How do you grip a surface made largely of short side chains and exposed backbone, with a glutamate and an arginine among them? That is the problem this site on a DUF1330 domain-containing protein from Pseudomonadota poses for a nanobody. All structures and binding changes here are computed, not measured in the lab.

Target: MADLPNTNNEEIEKFKIIAQSDNDRPVLMLNLNRYRPEAEYPKGKLYKEYMTVLDQLLSEVGGEIKWRTKVHGTLVGSQNIHEAIGIWYPSHRAFLNLMSAPSSERNMLLRKEAVAHADLHRCEAD

Starting nanobody: EVQLVESGGGLVQAGGSLRLSCVASGIILSGNATAWYRQPPGNERDWVATIAGGRTNYADSVKGRFTVSRDNAKNTLYLQMNSLEPEDTATYYCWDFESKIWGQGTLVTVSS

Structure prediction before any mutation:
Amino acid sequence: MADLPNTNNEEIEKFKIIAQSDNDRPVLMLNLNRYRPEAEYPKGKLYKEYMTVLDQLLSEVGGEIKWRTKVHGTLVGSQNIHEAIGIWYPSHRAFLNLMSAPSSERNMLLRKEAVAHADLHRCEAD
Amino acid sequence: EVQLVESGGGLVQAGGSLRLSCVASGIILSGNATAWYRQPPGNERDWVATIAGGRTNYADSVKGRFTVSRDNAKNTLYLQMNSLEPEDTATYYCWDFESKIWGQGTLVTVSS
């Protein structure tokens, strides 16, 4: 998380507090991604490699992609986003464990190469 | 000091079963995500199974055959392996997500 651009320290500290609490419930993390041209989203080799390693990393920590969808356009607003992904985690600790999983380093390298912009939102799990 | 010690490996015929153990000291496993990995001869380590907060997740190659569990009183992680195949031959390791350490491994050899 410290390696991600445009971090919100207040929200990160809230997340860590929940992760250390006795009431660490499931969480949905909403990912709004714009990919670099080199990824050739949605069919390119780099995008597919990134998704493969992400799926492996999620399995290692108990997370799951619940849905993902291509963003064809923005009717209102100014964001330029290619894909929206809802990733479920059984706990806030499980999300933080992404940094501790053996596949983490490879995933972060591919993400840096494939993703030009990302927003990451903490959402209700259901 | 934090240590993870795997045991229970050995030689078994295809179709057989083994139960692996990973005993932790210096940490308490009940609050952590822990996982099993395996390294087939001449290959890289592959993820096998994770247990976290009472939930389990498995690699596709072992679903329905392997079961991960934890005994909090003994601070021990288990892997029950049933219907073993020669392709399951590997050194099996446990991984603790909080301490980020590996055990030393236990060798499982499945003969046909």

Numbering is sequential along each chain, with no antibody scheme. In the starting model, binder Y37, W47, T50 and N57 gather around target S59 and E60, while binder R55 reaches target P90. Binder W95, F97, K100 and W102 cover the target's S100 to P102 stretch.

## Variant 1: F97N, K100R

The thing to know about F97N with K100R is that the pair greatly weakens the predicted interaction. Binder F97 lies against target V61, N97, S100 and A101, and its backbone hydrogen-bonds to S100. The asparagine keeps only the packing on target V61 and N97, and binder T50 loses its bond to the target E60 backbone. Arginine touches target S100 as lysine does, so the missing ring is the likelier cause.

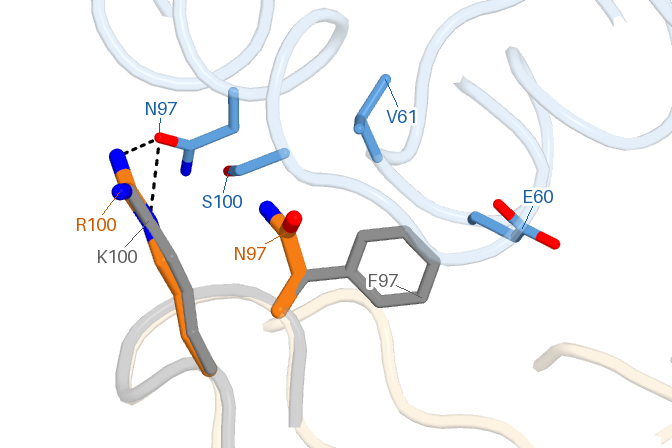
F97N and K100R near target E60, V61, N97 and S100, with the old binder laid onto the new pose, old side chains gray, new ones orange and target residues blue. These views use one predicted model apiece and draw its polar contacts as dashes; the text goes by what most predictions agree on, which may be fewer bonds.

## Variant 2: A33P, R55W, F97L, K100H

Following A33P, R55W, F97L and K100H, the modelled complex is far less stable. No reliable binding geometry emerges, so contacts cannot tell us why. Proline may distort CDR1, and the other changes all replace interface residues.

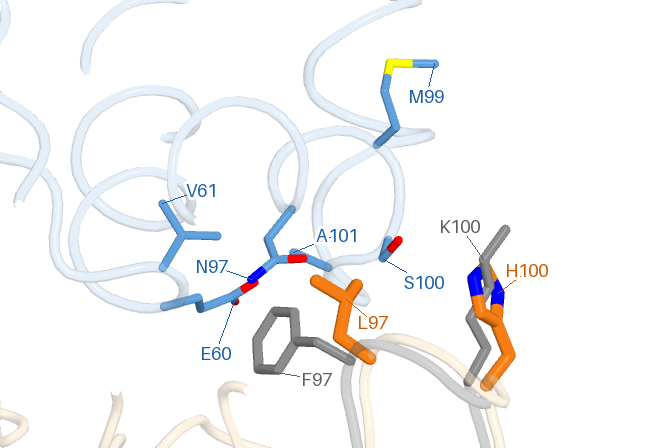
F97L and K100H laid onto the parent's pose, near target V61, N97, S100 and A101.

## Variant 3: N32L

For the N32L variant, the predicted strength of binding shrinks. Neither side chain at this CDR1 position touches the target consistently, so the contacts leave the loss unexplained.

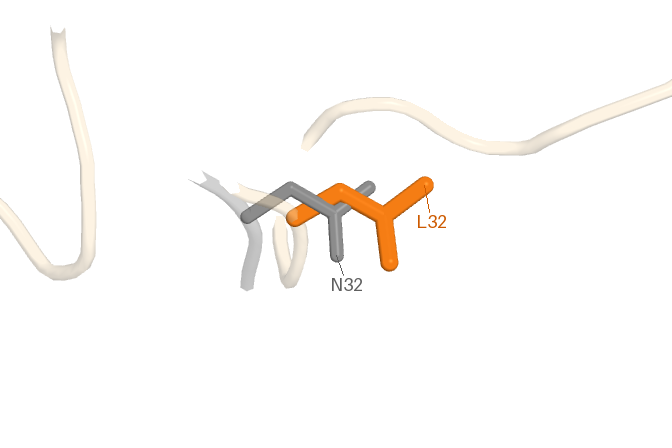
N32L, with no target residue close enough to draw.

## Variant 4: R55G

The R55G variant is predicted to bind more strongly, and becomes the parent. In CDR2, arginine rests on target P90 and hydrogen-bonds to its backbone, whereas glycine makes no lasting contact. Perhaps holding a long, charged side chain there costs more than those contacts repay.

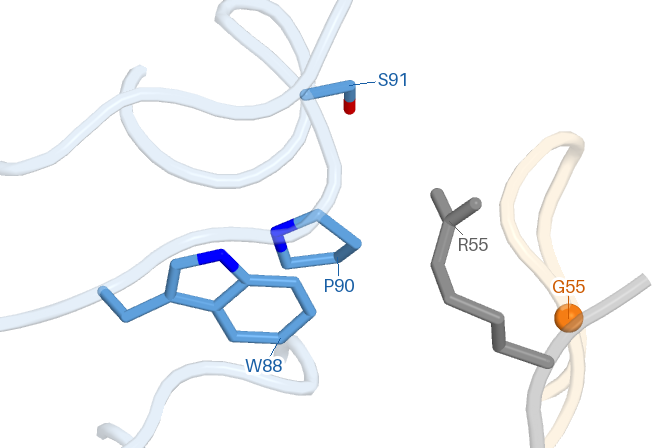
R55G beside target W88, P90 and S91.

## Variant 5: A52L

With A52L, predicted binding weakens, and the parent stays. Leucine reaches from CDR2 to target R93 and A94, which alanine does not. The added packing doesn't explain the loss, but it does show that more contact is no guarantee of improvement.

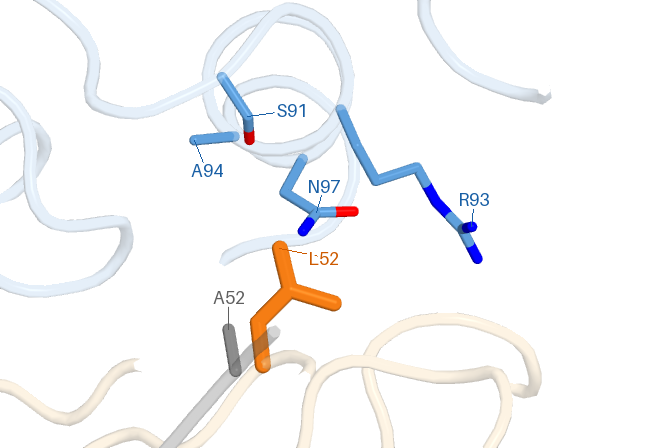
A52L near target S91, R93, A94 and N97.

## Variant 6: N32V, F97L

Together, N32V and F97L sharply weaken the computed interaction, leaving the binder's placement uncertain. In the current parent, binder N32 leans on target R93 and hydrogen-bonds to target N97. Valine's side chain cannot make that bond, and leucine lacks the flat face of binder F97, so either change could be responsible.

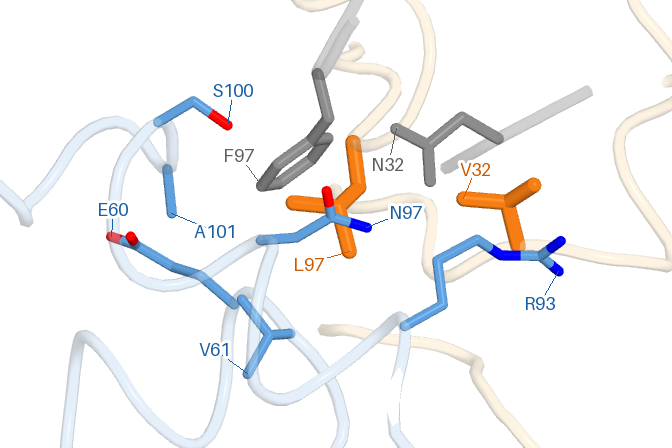
F97L and N32V near target V61, R93, N97 and S100.

## Variant 7: A33Q

Following A33Q, the predicted complex is much less stable. The CDR1 alanine only grazes target N97. Glutamine hydrogen-bonds to that residue and to the backbone of target E60 and V61, and packs against V61. These gains don't account for the result, though stripping water from an amide in a tight space may be costly.

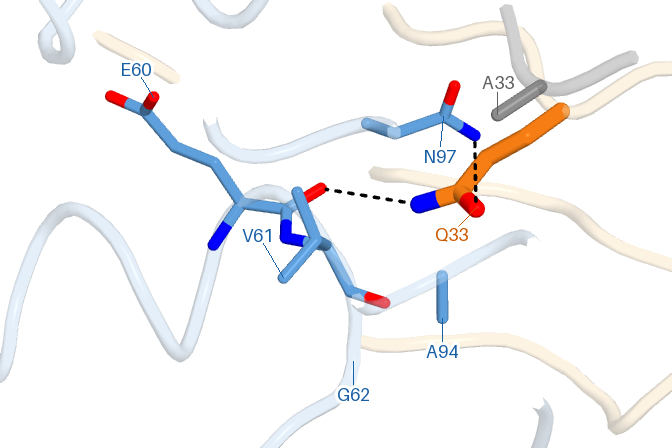
A33Q among target E60, V61, G62, A94 and N97.

## Variant 8: L29I, G55F

For the L29I and G55F variant, computed binding strength grows, and both changes carry forward. Binder position 29 has no persistent target contact either way, but the new phenylalanine settles against target V61, G62 and P90. An uncharged ring suits valine, proline and the exposed backbone at glycine, making G55F the likelier contributor, although it isn't tested alone.

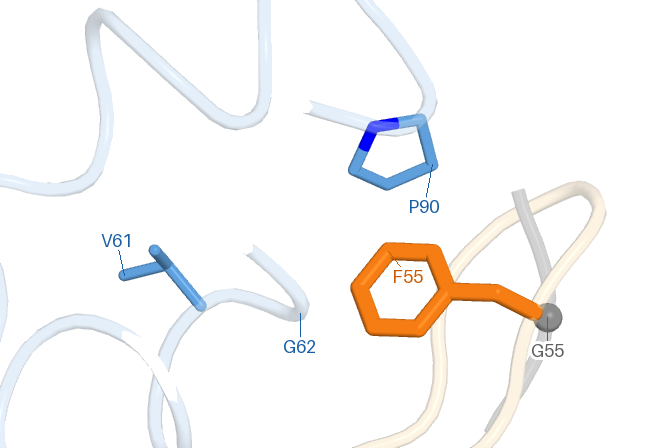
G55F beside target V61, G62 and P90.

## Variant 9: A33Q alongside F55

With A33Q on this new parent, predicted binding weakens. Glutamine packs against and hydrogen-bonds to target N97, and binder E98 gains a salt bridge to target R93. However, binder N32 lets go of target R93 and N97, and binder F97 loses target V61. The glutamine seems to displace existing contacts here.

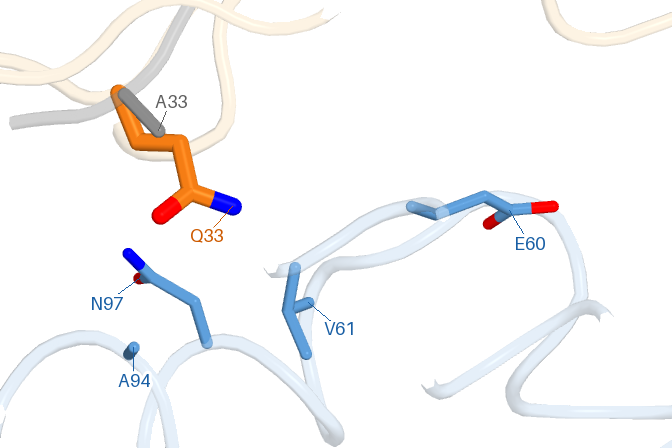
A33Q near target E60, V61, A94 and N97.

## Variant 10: N32R

The N32R variant is expected to bind far less strongly. Arginine gives up the asparagine's contacts with target R93 and N97, possibly through bulk or repulsion from R93. Binder F55 also loses target V61, while binder W95 loses its bond and F97 its packing to target S100. A salt bridge from binder E98 to target R93 appears again without rescuing the variant.

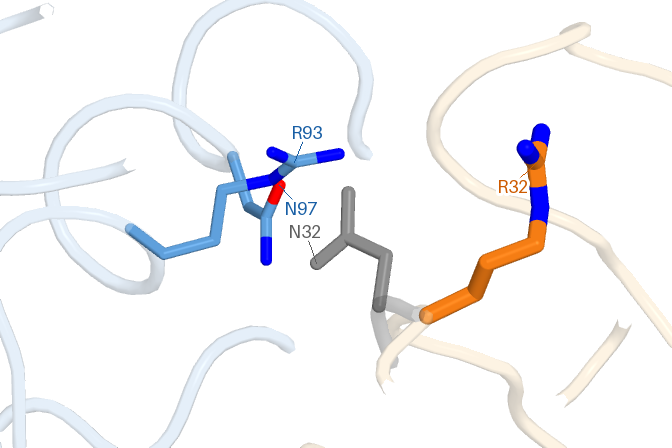
N32R near target R93 and N97.

## Variant 11: F97L, K100R

Combining F97L with K100R severely weakens the predicted interaction, and the model finds no convincing arrangement. Arginine preserves the charge at binder position 100, so suspicion again falls on the lost ring. Being hydrophobic may not be enough to cover target V61, N97, S100 and A101.

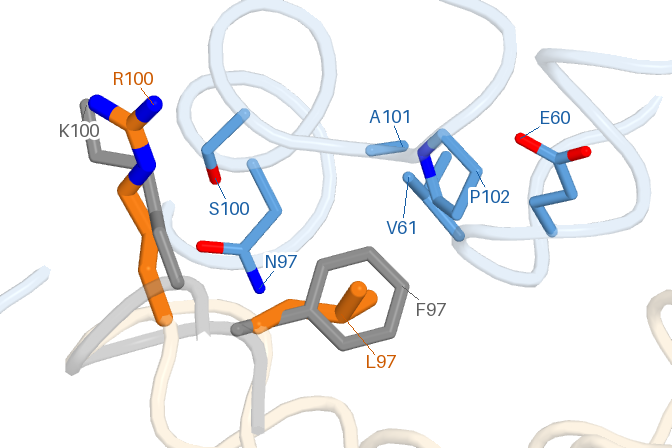
F97L and K100R near target V61, N97, S100, A101 and P102.

## Variant 12: A33Q, A52L, G53N, N57K

Following A33Q, A52L, G53N and N57K, the modelled complex is more stable, and this becomes the parent. Binder Q33 hydrogen-bonds to target N97 and the V61 backbone, L52 meets target R93 and A94, and N53 makes no regular contact. Lysine at binder position 57 trades a bond to the target S59 backbone for one to the G63 backbone, lying along G62.

Binder G31 gains a backbone bond to target R93 and F55 reaches target W88, while N32 and Y37 lose their hydrogen bonds to the target. Notice that A33Q and A52L each hurt alone on earlier parents. The combination may seat the loops differently, but no single change can take the credit.

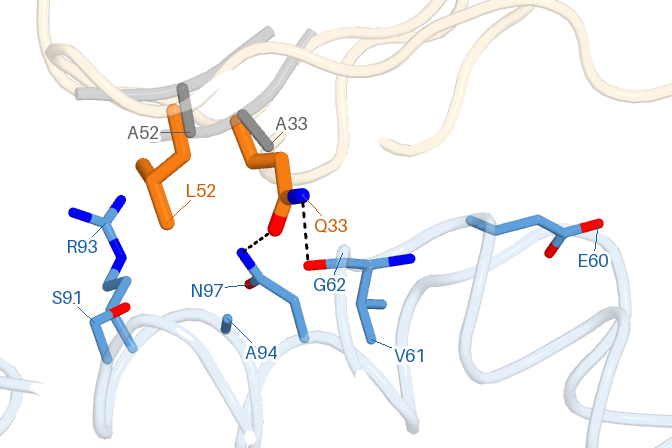
A33Q and A52L near target V61, R93, A94 and N97.

## Variant 13: N32R, L52I, F55H, K57N

For the N32R, L52I, F55H and K57N variant, predicted binding strength drops steeply. Arginine only brushes target R93, and isoleucine keeps leucine's partners. Histidine holds target W88 and P90 but loses G62, while asparagine returns to the target S59 backbone. Uncovering target G62 may matter, as may the looser hold of binder W95 and F97 on target S100.

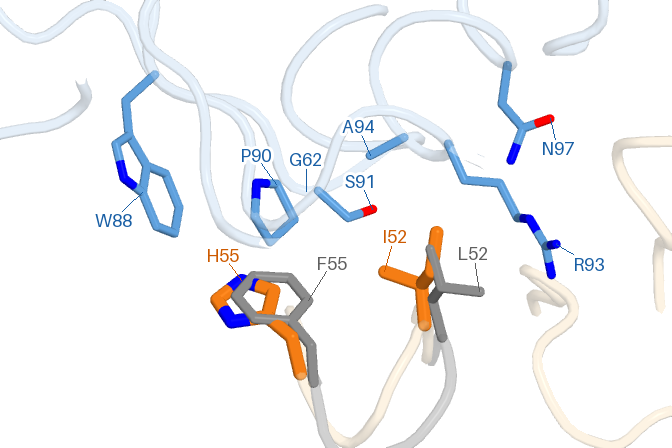
L52I and F55H near target G62, W88, P90, R93 and A94.

## Variant 14: G31D, F55Y, F97T, K100Q

The variant with G31D, F55Y, F97T and K100Q is predicted to bind much less strongly. Tyrosine and glutamine keep the old packing and add bonds to the backbone of target G62 and S100, respectively. But threonine touches only target N97, aspartate loses the backbone bond to target R93, and binder W95 no longer bonds to target S100. Those losses plausibly outweigh the new hydrogen bonds.

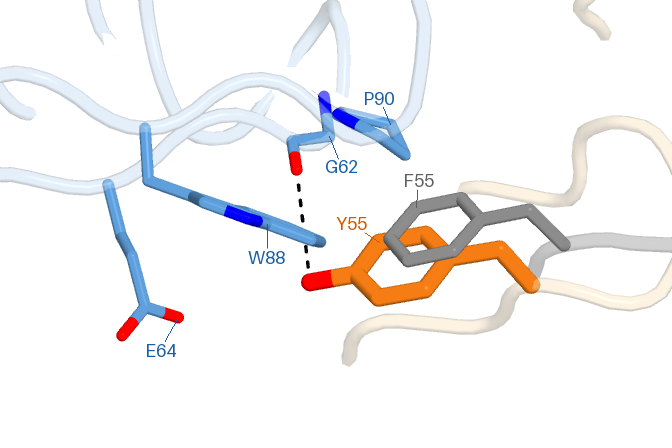
F55Y beside target G62, E64, W88 and P90.

## Variant 15: T50R

With T50R, predicted binding weakens drastically, and no dependable pose remains. Arginine near target E60 might look like an easy salt bridge, but the CDR2 threonine already sits against that glutamate and bonds to its backbone. There is probably no room for so long a side chain.

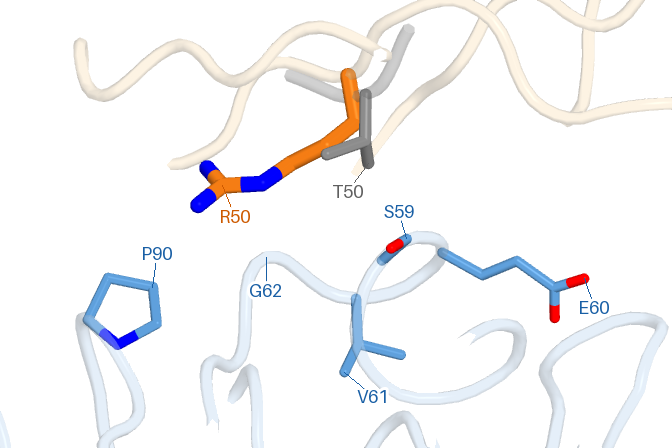
T50R near target S59, E60, V61, G62 and P90.

## Variant 16: I29L, S30R, N32Y, T34M

The CDR1 changes I29L, S30R, N32Y and T34M weaken the computed interaction, so the parent stays. Binder position 32 skims target R93 before and after, and the others never engage steadily. The contacts offer no explanation, though the loop's shape could be affected.

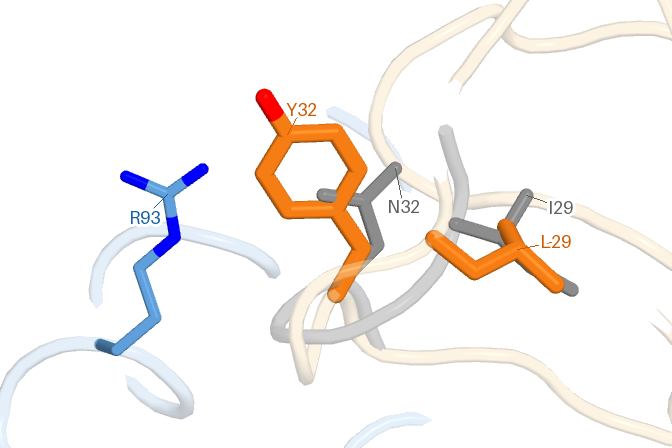
N32Y and I29L, with target R93.

## What this target wants

The best design is variant 12, predicted to bind far better than the start. It carries L29I, A33Q, A52L, G53N, R55F and N57K.

Final nanobody: EVQLVESGGGLVQAGGSLRLSCVASGIIISGNQTAWYRQPPGNERDWVATILNGFTKYADSVKGRFTVSRDNAKNTLYLQMNSLEPEDTATYYCWDFESKIWGQGTLVTVSS

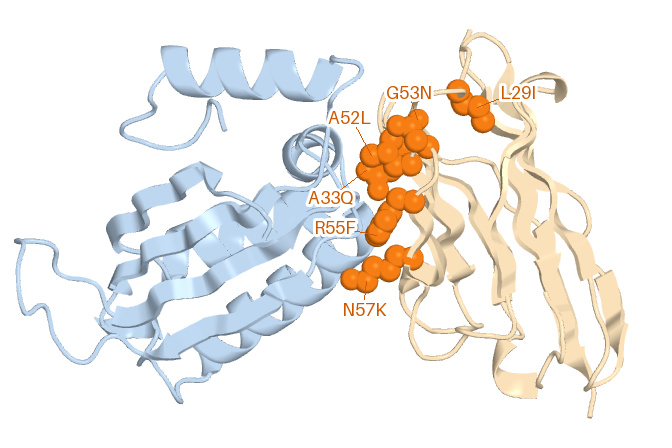
The final complex, with the target pale blue, the binder pale orange and side chains that differ from the start as orange spheres.

The predictions favor aromatic faces over the target's small residues: binder F97 across target V61, N97, S100 and A101, and binder F55 across target G62, W88 and P90. Binder F97 is never changed alone, but every variant replacing it fares far worse. Binder Y37, W47, W95 and W102, all untested, supply packing around target E60 and P102.

They also favor polar groups that meet the target's backbone: a compact T50 at target E60, and W95 at target S100. Binder Q33 and K57 add such bonds, but are supported only as a set with the aliphatic L52 and with N53.

On this evidence, avoid arginine at binder positions 32, 50 and 55, and keep N32, since no variant replacing it improves. Be wary, too, of gaining a hydrogen bond or salt bridge while loosening the hold on target V61 or S100.